Side-chain replacements in a nanobody against a bacterial nucleotidyltransferase family protein

Target, a bacterial nucleotidyltransferase family protein (possibly a single domain of it): MRIHHELDLLRVVKEDRWMMNILAAVRDLHLPDSWVCAGFVRSKVWDVQHGFTERTPLGDVDVIYYDPDDIREEVEKSWEAQLRSTAPSVPWSVKNQARMHTVNGLAPYSSSTDGMSKFPETATALGLAMDEYGELRLAAPHGVSDALELTVRPSPHFRANSQLHPIYEARVAGKNWQAVWDQLQVLSVREN

Starting nanobody (VHH), numbered sequentially along the chain: QVKLEESGGGSVQTGGSLRLTCAASGRIDSISFMGWFRQAPGKEREFVSGIDLDEGRTGYADSVKGRFTISRDNAKNTVDLQMNSLKPEDTAIYYCAAFRELFSEDVMVFVAYWGQGTQVTVSS

All structures and outcomes here are computed, so every statement about binding is a prediction rather than an experimental result.

1. E105D and D106I, in the binder's CDR3, are together predicted to be helpful. E105 forms salt bridges with target R42 and K175. The shorter D105 keeps these, adds R171, packs against A38 and T124, and hydrogen-bonds to the G39 backbone, although acidic residues remain nearby. Binder D106 sits close to the like charges of target D60 and D62, whereas I106 packs against D62, K95 and F119. Better placement of one acid and removal of the other may both contribute. This design becomes the template, the running best used for building and comparison.

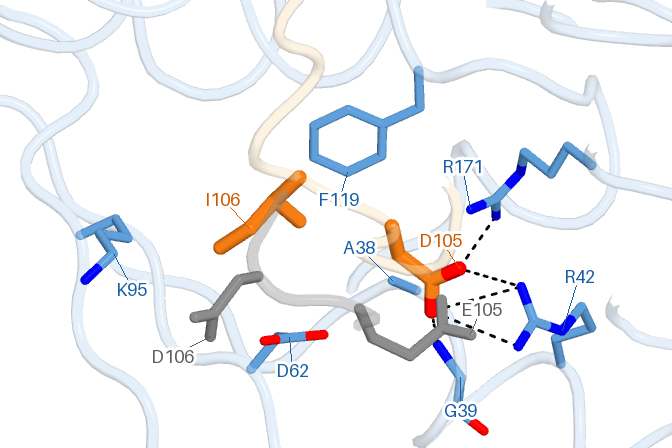
E105D and D106I near target R42, D62, K95 and R171, with old side chains gray, new ones orange and target residues blue. Here and below, any dashes link polar atoms that lie close in one sampled model; the text goes by what most predictions agree on, which may be fewer bonds.

2. L102G with F110G, both in CDR3, underperforms the template by a wide margin in silico, and the template stands. Binder L102 packs against target I167, A170 and R171, with a backbone hydrogen bond to R171, while F110 covers target N104, L106, F158, L164 and I167. The glycines only graze the target. Lost nonpolar packing and a more flexible loop are plausible causes.

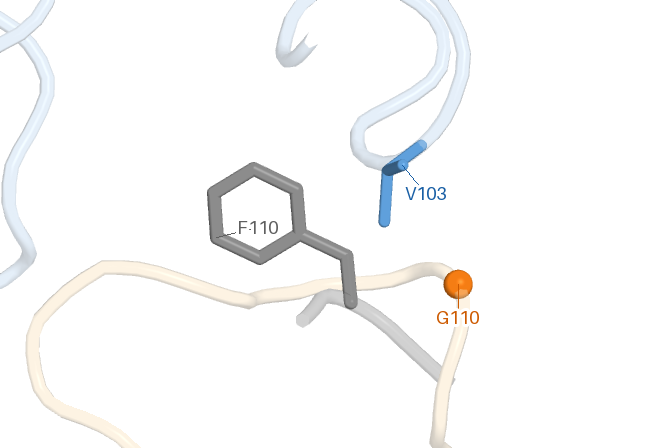
F110G near target V103, with the old binder overlaid on the new pose.

3. The CDR3 replacements F99Y and I106D are predicted to be very harmful and are dropped. In the template, binder F99 rests on target P166, I167 and A170. The new design has no reliable pose, so contacts cannot explain the result. A hydroxyl may suit that nonpolar patch poorly, and D106 restores an acid that earlier lay beside target D60 and D62.

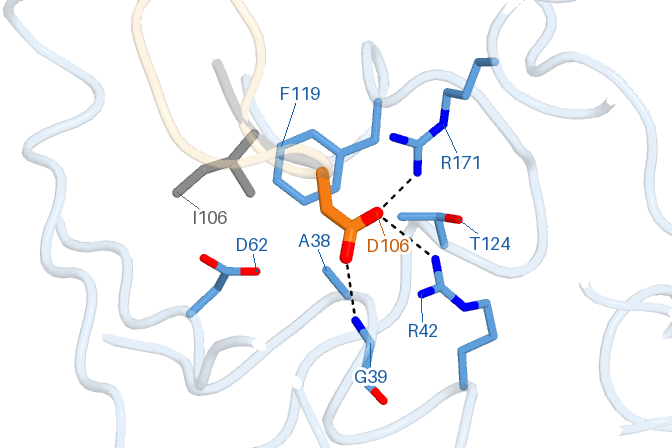
I106D with target A38, R42, D62, F119 and R171.

4. Combining F33V in CDR1 with S104R in CDR3 gives a design that falls far below the template in silico. Binder R104 keeps the serine's backbone hydrogen bond to target R171, and adds a salt bridge to D60 and a hydrogen bond to S93. V33, however, loses the phenylalanine's packing on target A170 and G174. An attractive new charge pair evidently does not guarantee a gain, and neither replacement is kept.

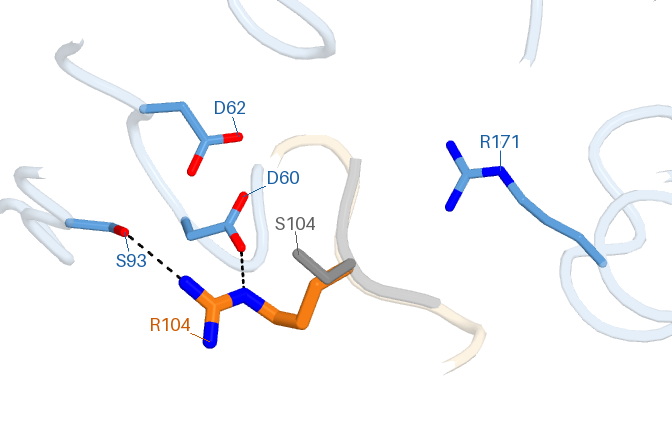
S104R with target D60, D62, S93 and R171.

5. F33R paired with L102M is predicted to be strongly harmful, leaving the template unchanged. The original binder residues both lie on the target helix around A170. No dependable pose emerges for the pair, so it is only a conjecture that arginine is ill suited to this surface or that methionine fits less snugly than leucine.

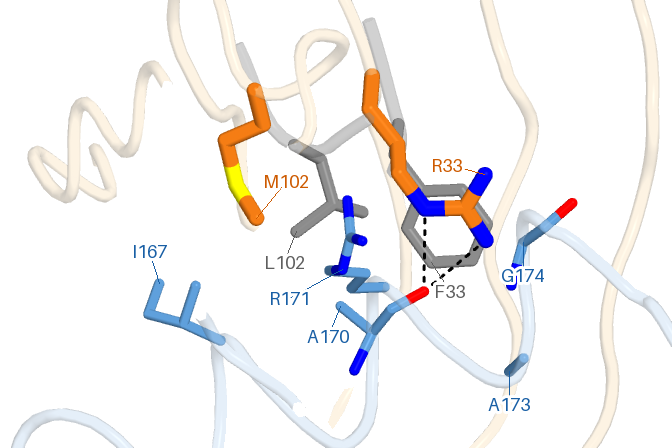
L102M and F33R with target I167, A170, R171, A173 and G174.

6. With F103Y and D105G in CDR3, the design underperforms heavily in silico and is set aside. Binder G105 has only a backbone hydrogen bond to target D60 in place of the aspartate's salt bridges. The pose shifts: Y103 lies on target K95 and M100, whereas F103 lay on G174 and K175, and binder L102 leaves its helix. The aspartate may be what holds the loop in position.

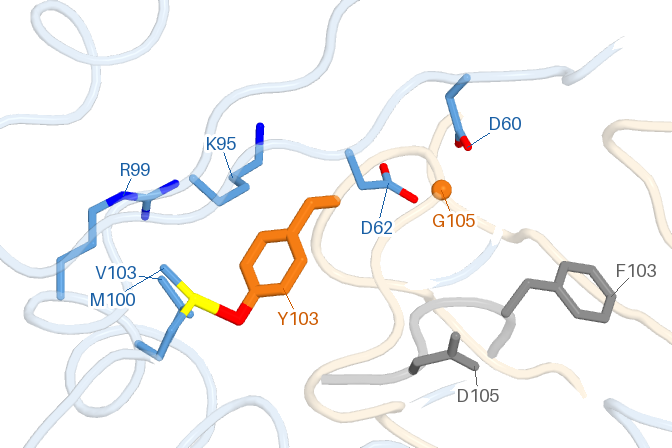
D105G and F103Y near target D60, D62, K95 and M100, with the old binder overlaid on the new pose.

7. F99V and F110E are predicted to do considerable harm and are not retained. Binder V99 no longer makes steady contact with target P166, I167 or A170, and E110 keeps only L164 from the phenylalanine's broad footprint. Valine is probably too short, and a carboxylate seems a poor match for a largely nonpolar patch.

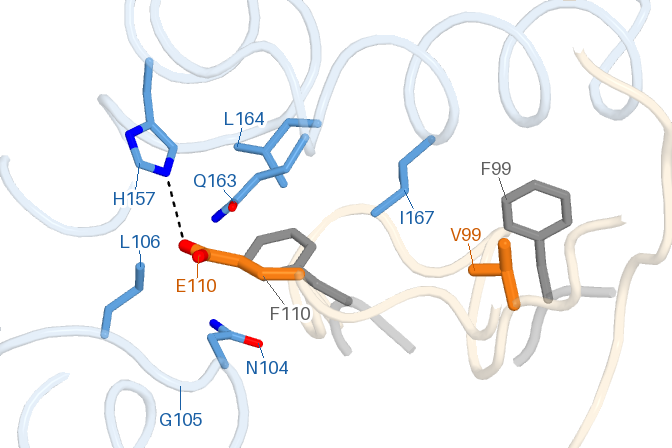
F110E and F99V with target N104, L106, L164 and I167.

8. The CDR3 pair M108Q and F110W is predicted to be harmless, but brings no gain and is not adopted. Binder Q108 gives up the methionine's packing on target K118, P120 and F158 while adding a hydrogen bond to N104. W110 stays on target F158 and I167 and reaches P120, so the larger ring may cover some of the vacated surface.

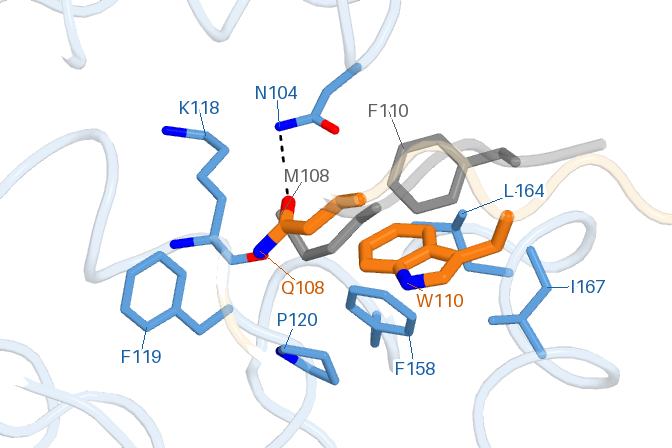
M108Q and F110W with target N104, F119, P120, F158 and I167.

9. G59P in CDR2 with V107Q in CDR3 outperforms the template in silico and takes its place. Binder G59 hardly reaches target A173, whereas P59 packs against A173 and G174. Q107 keeps the valine's contact with target M100 and extends to V103. These additions may outweigh the accompanying loss of binder F33's contacts with the helix.

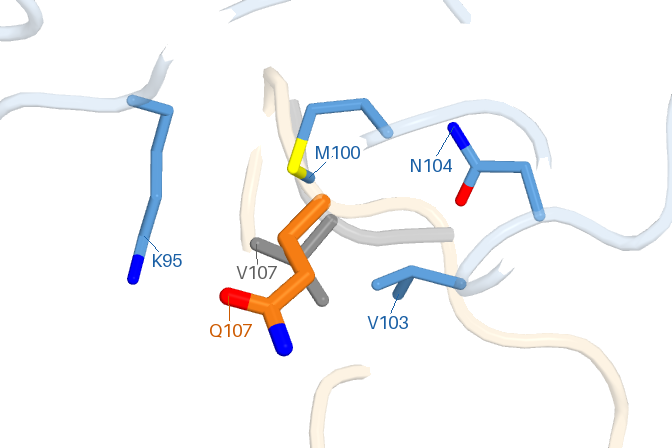
V107Q with target K95, M100, V103 and N104.

10. P59G together with F110P is predicted to be harmful, so design 9 remains the template. Binder G59 again only brushes target A173. P110 touches target I167 instead of V103 and N104, where F110 sits in this template, and binder D105 loses its salt bridge to target K175. The result is consistent with a side chain being useful at binder position 59, though it does not isolate that effect.

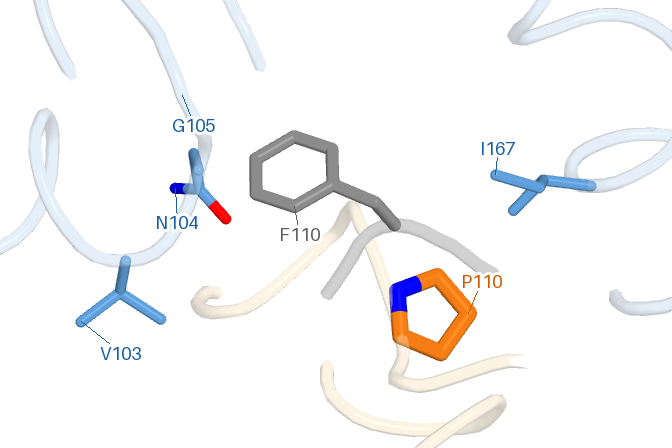
F110P with target V103, N104 and I167.

11. L102P and D105Y underperform severely in silico and are discarded. Binder P102 loses the packing on target A170 and R171 and, lacking an amide hydrogen, cannot donate a backbone hydrogen bond. Y105 rests on target D60 with none of the aspartate's salt bridges. The pose shifts, as might be expected when both attachments go at once.

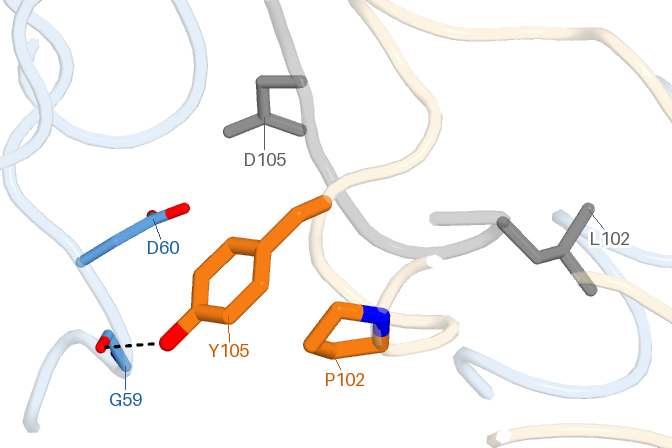
D105Y and L102P near target G59 and D60, with the old binder overlaid on the new pose.

12. L102A, again with D105Y, is also predicted to be very harmful and is not carried forward. Both new side chains merely skim target R171, the pose moves, and binder F103 leaves target G174 and K175. Proline is therefore not needed for such a loss, although the shared tyrosine and the missing leucine cannot be told apart as causes.

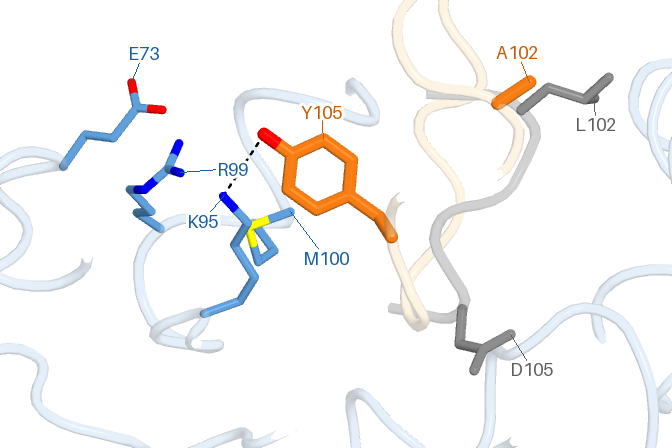
D105Y and L102A near target E73, K95, R99 and M100, with the old binder overlaid on the new pose.

13. S104D and I106M make no appreciable difference in silico, and the template is kept. Binder D104 retains the backbone hydrogen bond to target R171 despite nearing the like charges of D60 and D62. M106 packs on target D62, I64 and K95 much as isoleucine does, exchanging F119 for S93. Binder position 104 may tolerate an acid because its bond comes from the main chain.

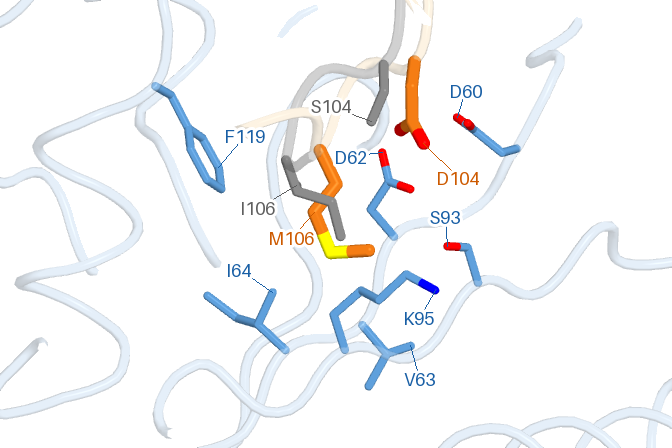
I106M and S104D with target D60, D62, I64, S93 and K95.

14. For L102Q with F110Y the predicted effect is harmful, and the template holds. Binder Q102 preserves the leucine's contacts with target R171 but not its packing on A170. Y110 lies on target N104, F158 and L164 rather than V103 and N104. The tyrosine remains well engaged, so the polar residue at binder position 102 is a plausible but unproven cause.

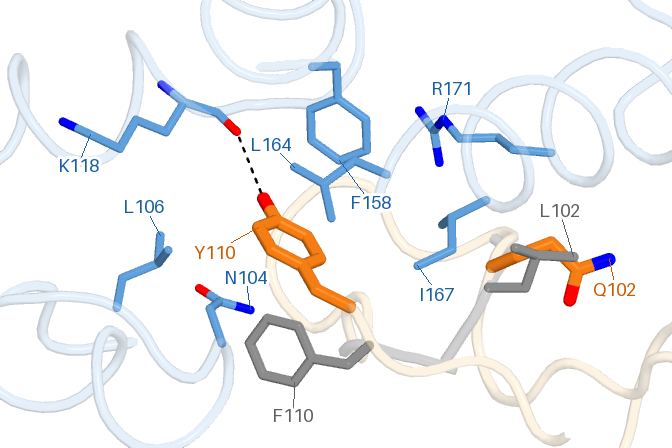
F110Y and L102Q with target N104, F158, L164 and R171.

15. F33S and F99D put the design far behind the template in silico, and both are dropped. Binder position 33 has no steady target contact before or after, while D99 loses the phenylalanine's packing on target I167. Binder L102 also detaches from target R171. The phenylalanines may help support the CDR3 conformation, a role that target contacts alone would not reveal.

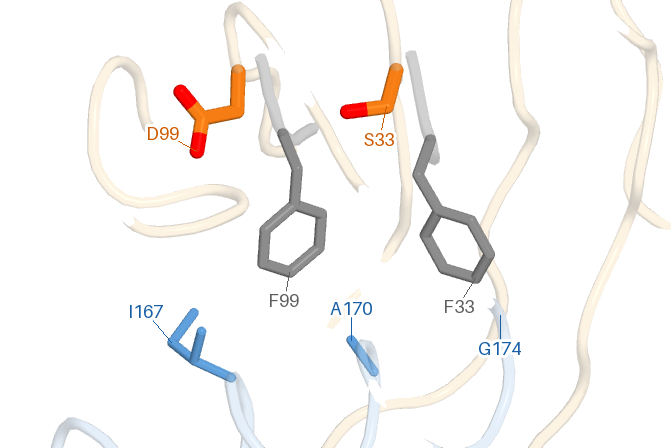
F99D and F33S with target I167, A170 and G174.

16. I106G with F110P is predicted to be harmless, though not good enough to displace the template. Binder G106 gives up the isoleucine's packing on target D62, I64 and K95, and P110 trades V103 and N104 for I167. In the shifted pose, binder F33 and F99 reach target A170 and Q107 hydrogen-bonds to target D62, which may compensate. Bulk at binder positions 106 and 110 thus appears dispensable in this setting.

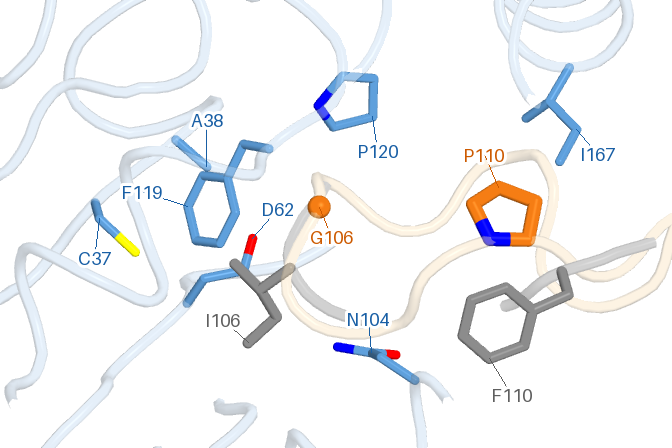
I106G and F110P with target D62, N104, F119, P120 and I167.

17. P59V and Q107E outperform the template in silico, and both are carried forward. Binder V59 keeps the proline's contact with target A173 but not G174. E107 turns from target M100 and V103 to form a salt bridge with K95, while binder F33 and F99 regain packing on target A170. The new charge pair and the reseated helix contacts could each contribute.

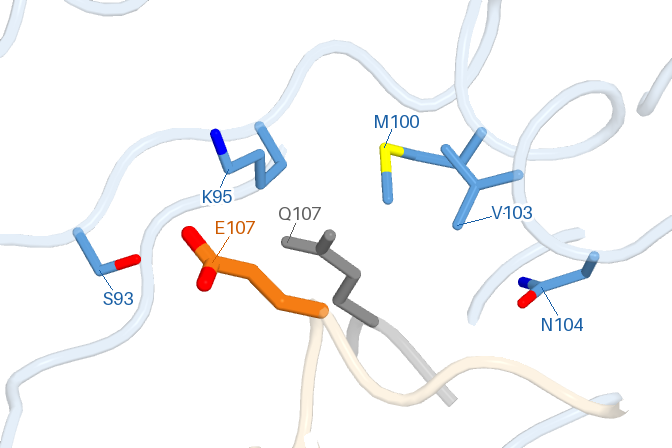
Q107E with target S93, K95, M100, V103 and N104.

Design 17 is the best overall. It differs from the start by G59V, E105D, D106I and V107E, outperforms it by a wide margin in silico, and has a confidently modelled interface.

Final sequence: QVKLEESGGGSVQTGGSLRLTCAASGRIDSISFMGWFRQAPGKEREFVSGIDLDEGRTVYADSVKGRFTISRDNAKNTVDLQMNSLKPEDTAIYYCAAFRELFSDIEMVFVAYWGQGTQVTVSS

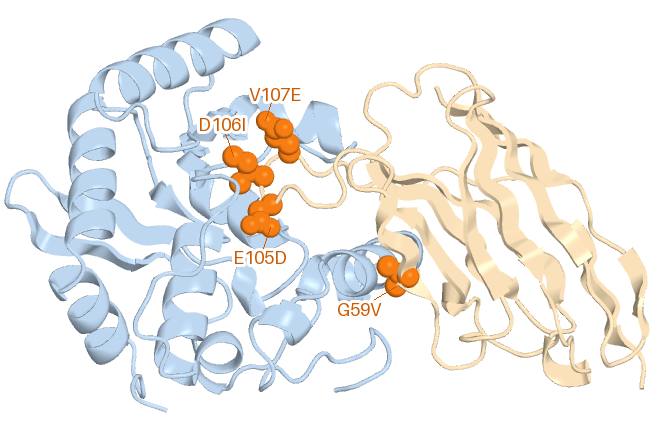
The final complex, with the target pale blue, the binder pale orange and side chains that differ from the start as orange spheres.

Because replacements come in pairs, preferences at single positions are inferences. The predictions favor nonpolar cover of the target surface from P166 to G174, supplied by binder F33, F99 and L102, a proline or valine at position 59, and framework residues F37, F47 and W114. They also favor an aspartate at binder position 105, facing target R42, R171 and the G39 backbone, and an acid at 107 near target K95. The binder's main chain from 102 to 104 adds hydrogen bonds to target R171 and K175.

Binder position 106 appears to need an uncharged residue more than a large one, since isoleucine, methionine and glycine all occur in designs that hold up. Positions 104, 108 and 110 allow some variation, although the best design keeps F110 against target L106 and F158. The predictions argue against an acid at binder position 106 beside target D60 and D62, against losing D105, and against replacing F33, F99 or L102, since every design that alters one of these hydrophobic residues underperforms.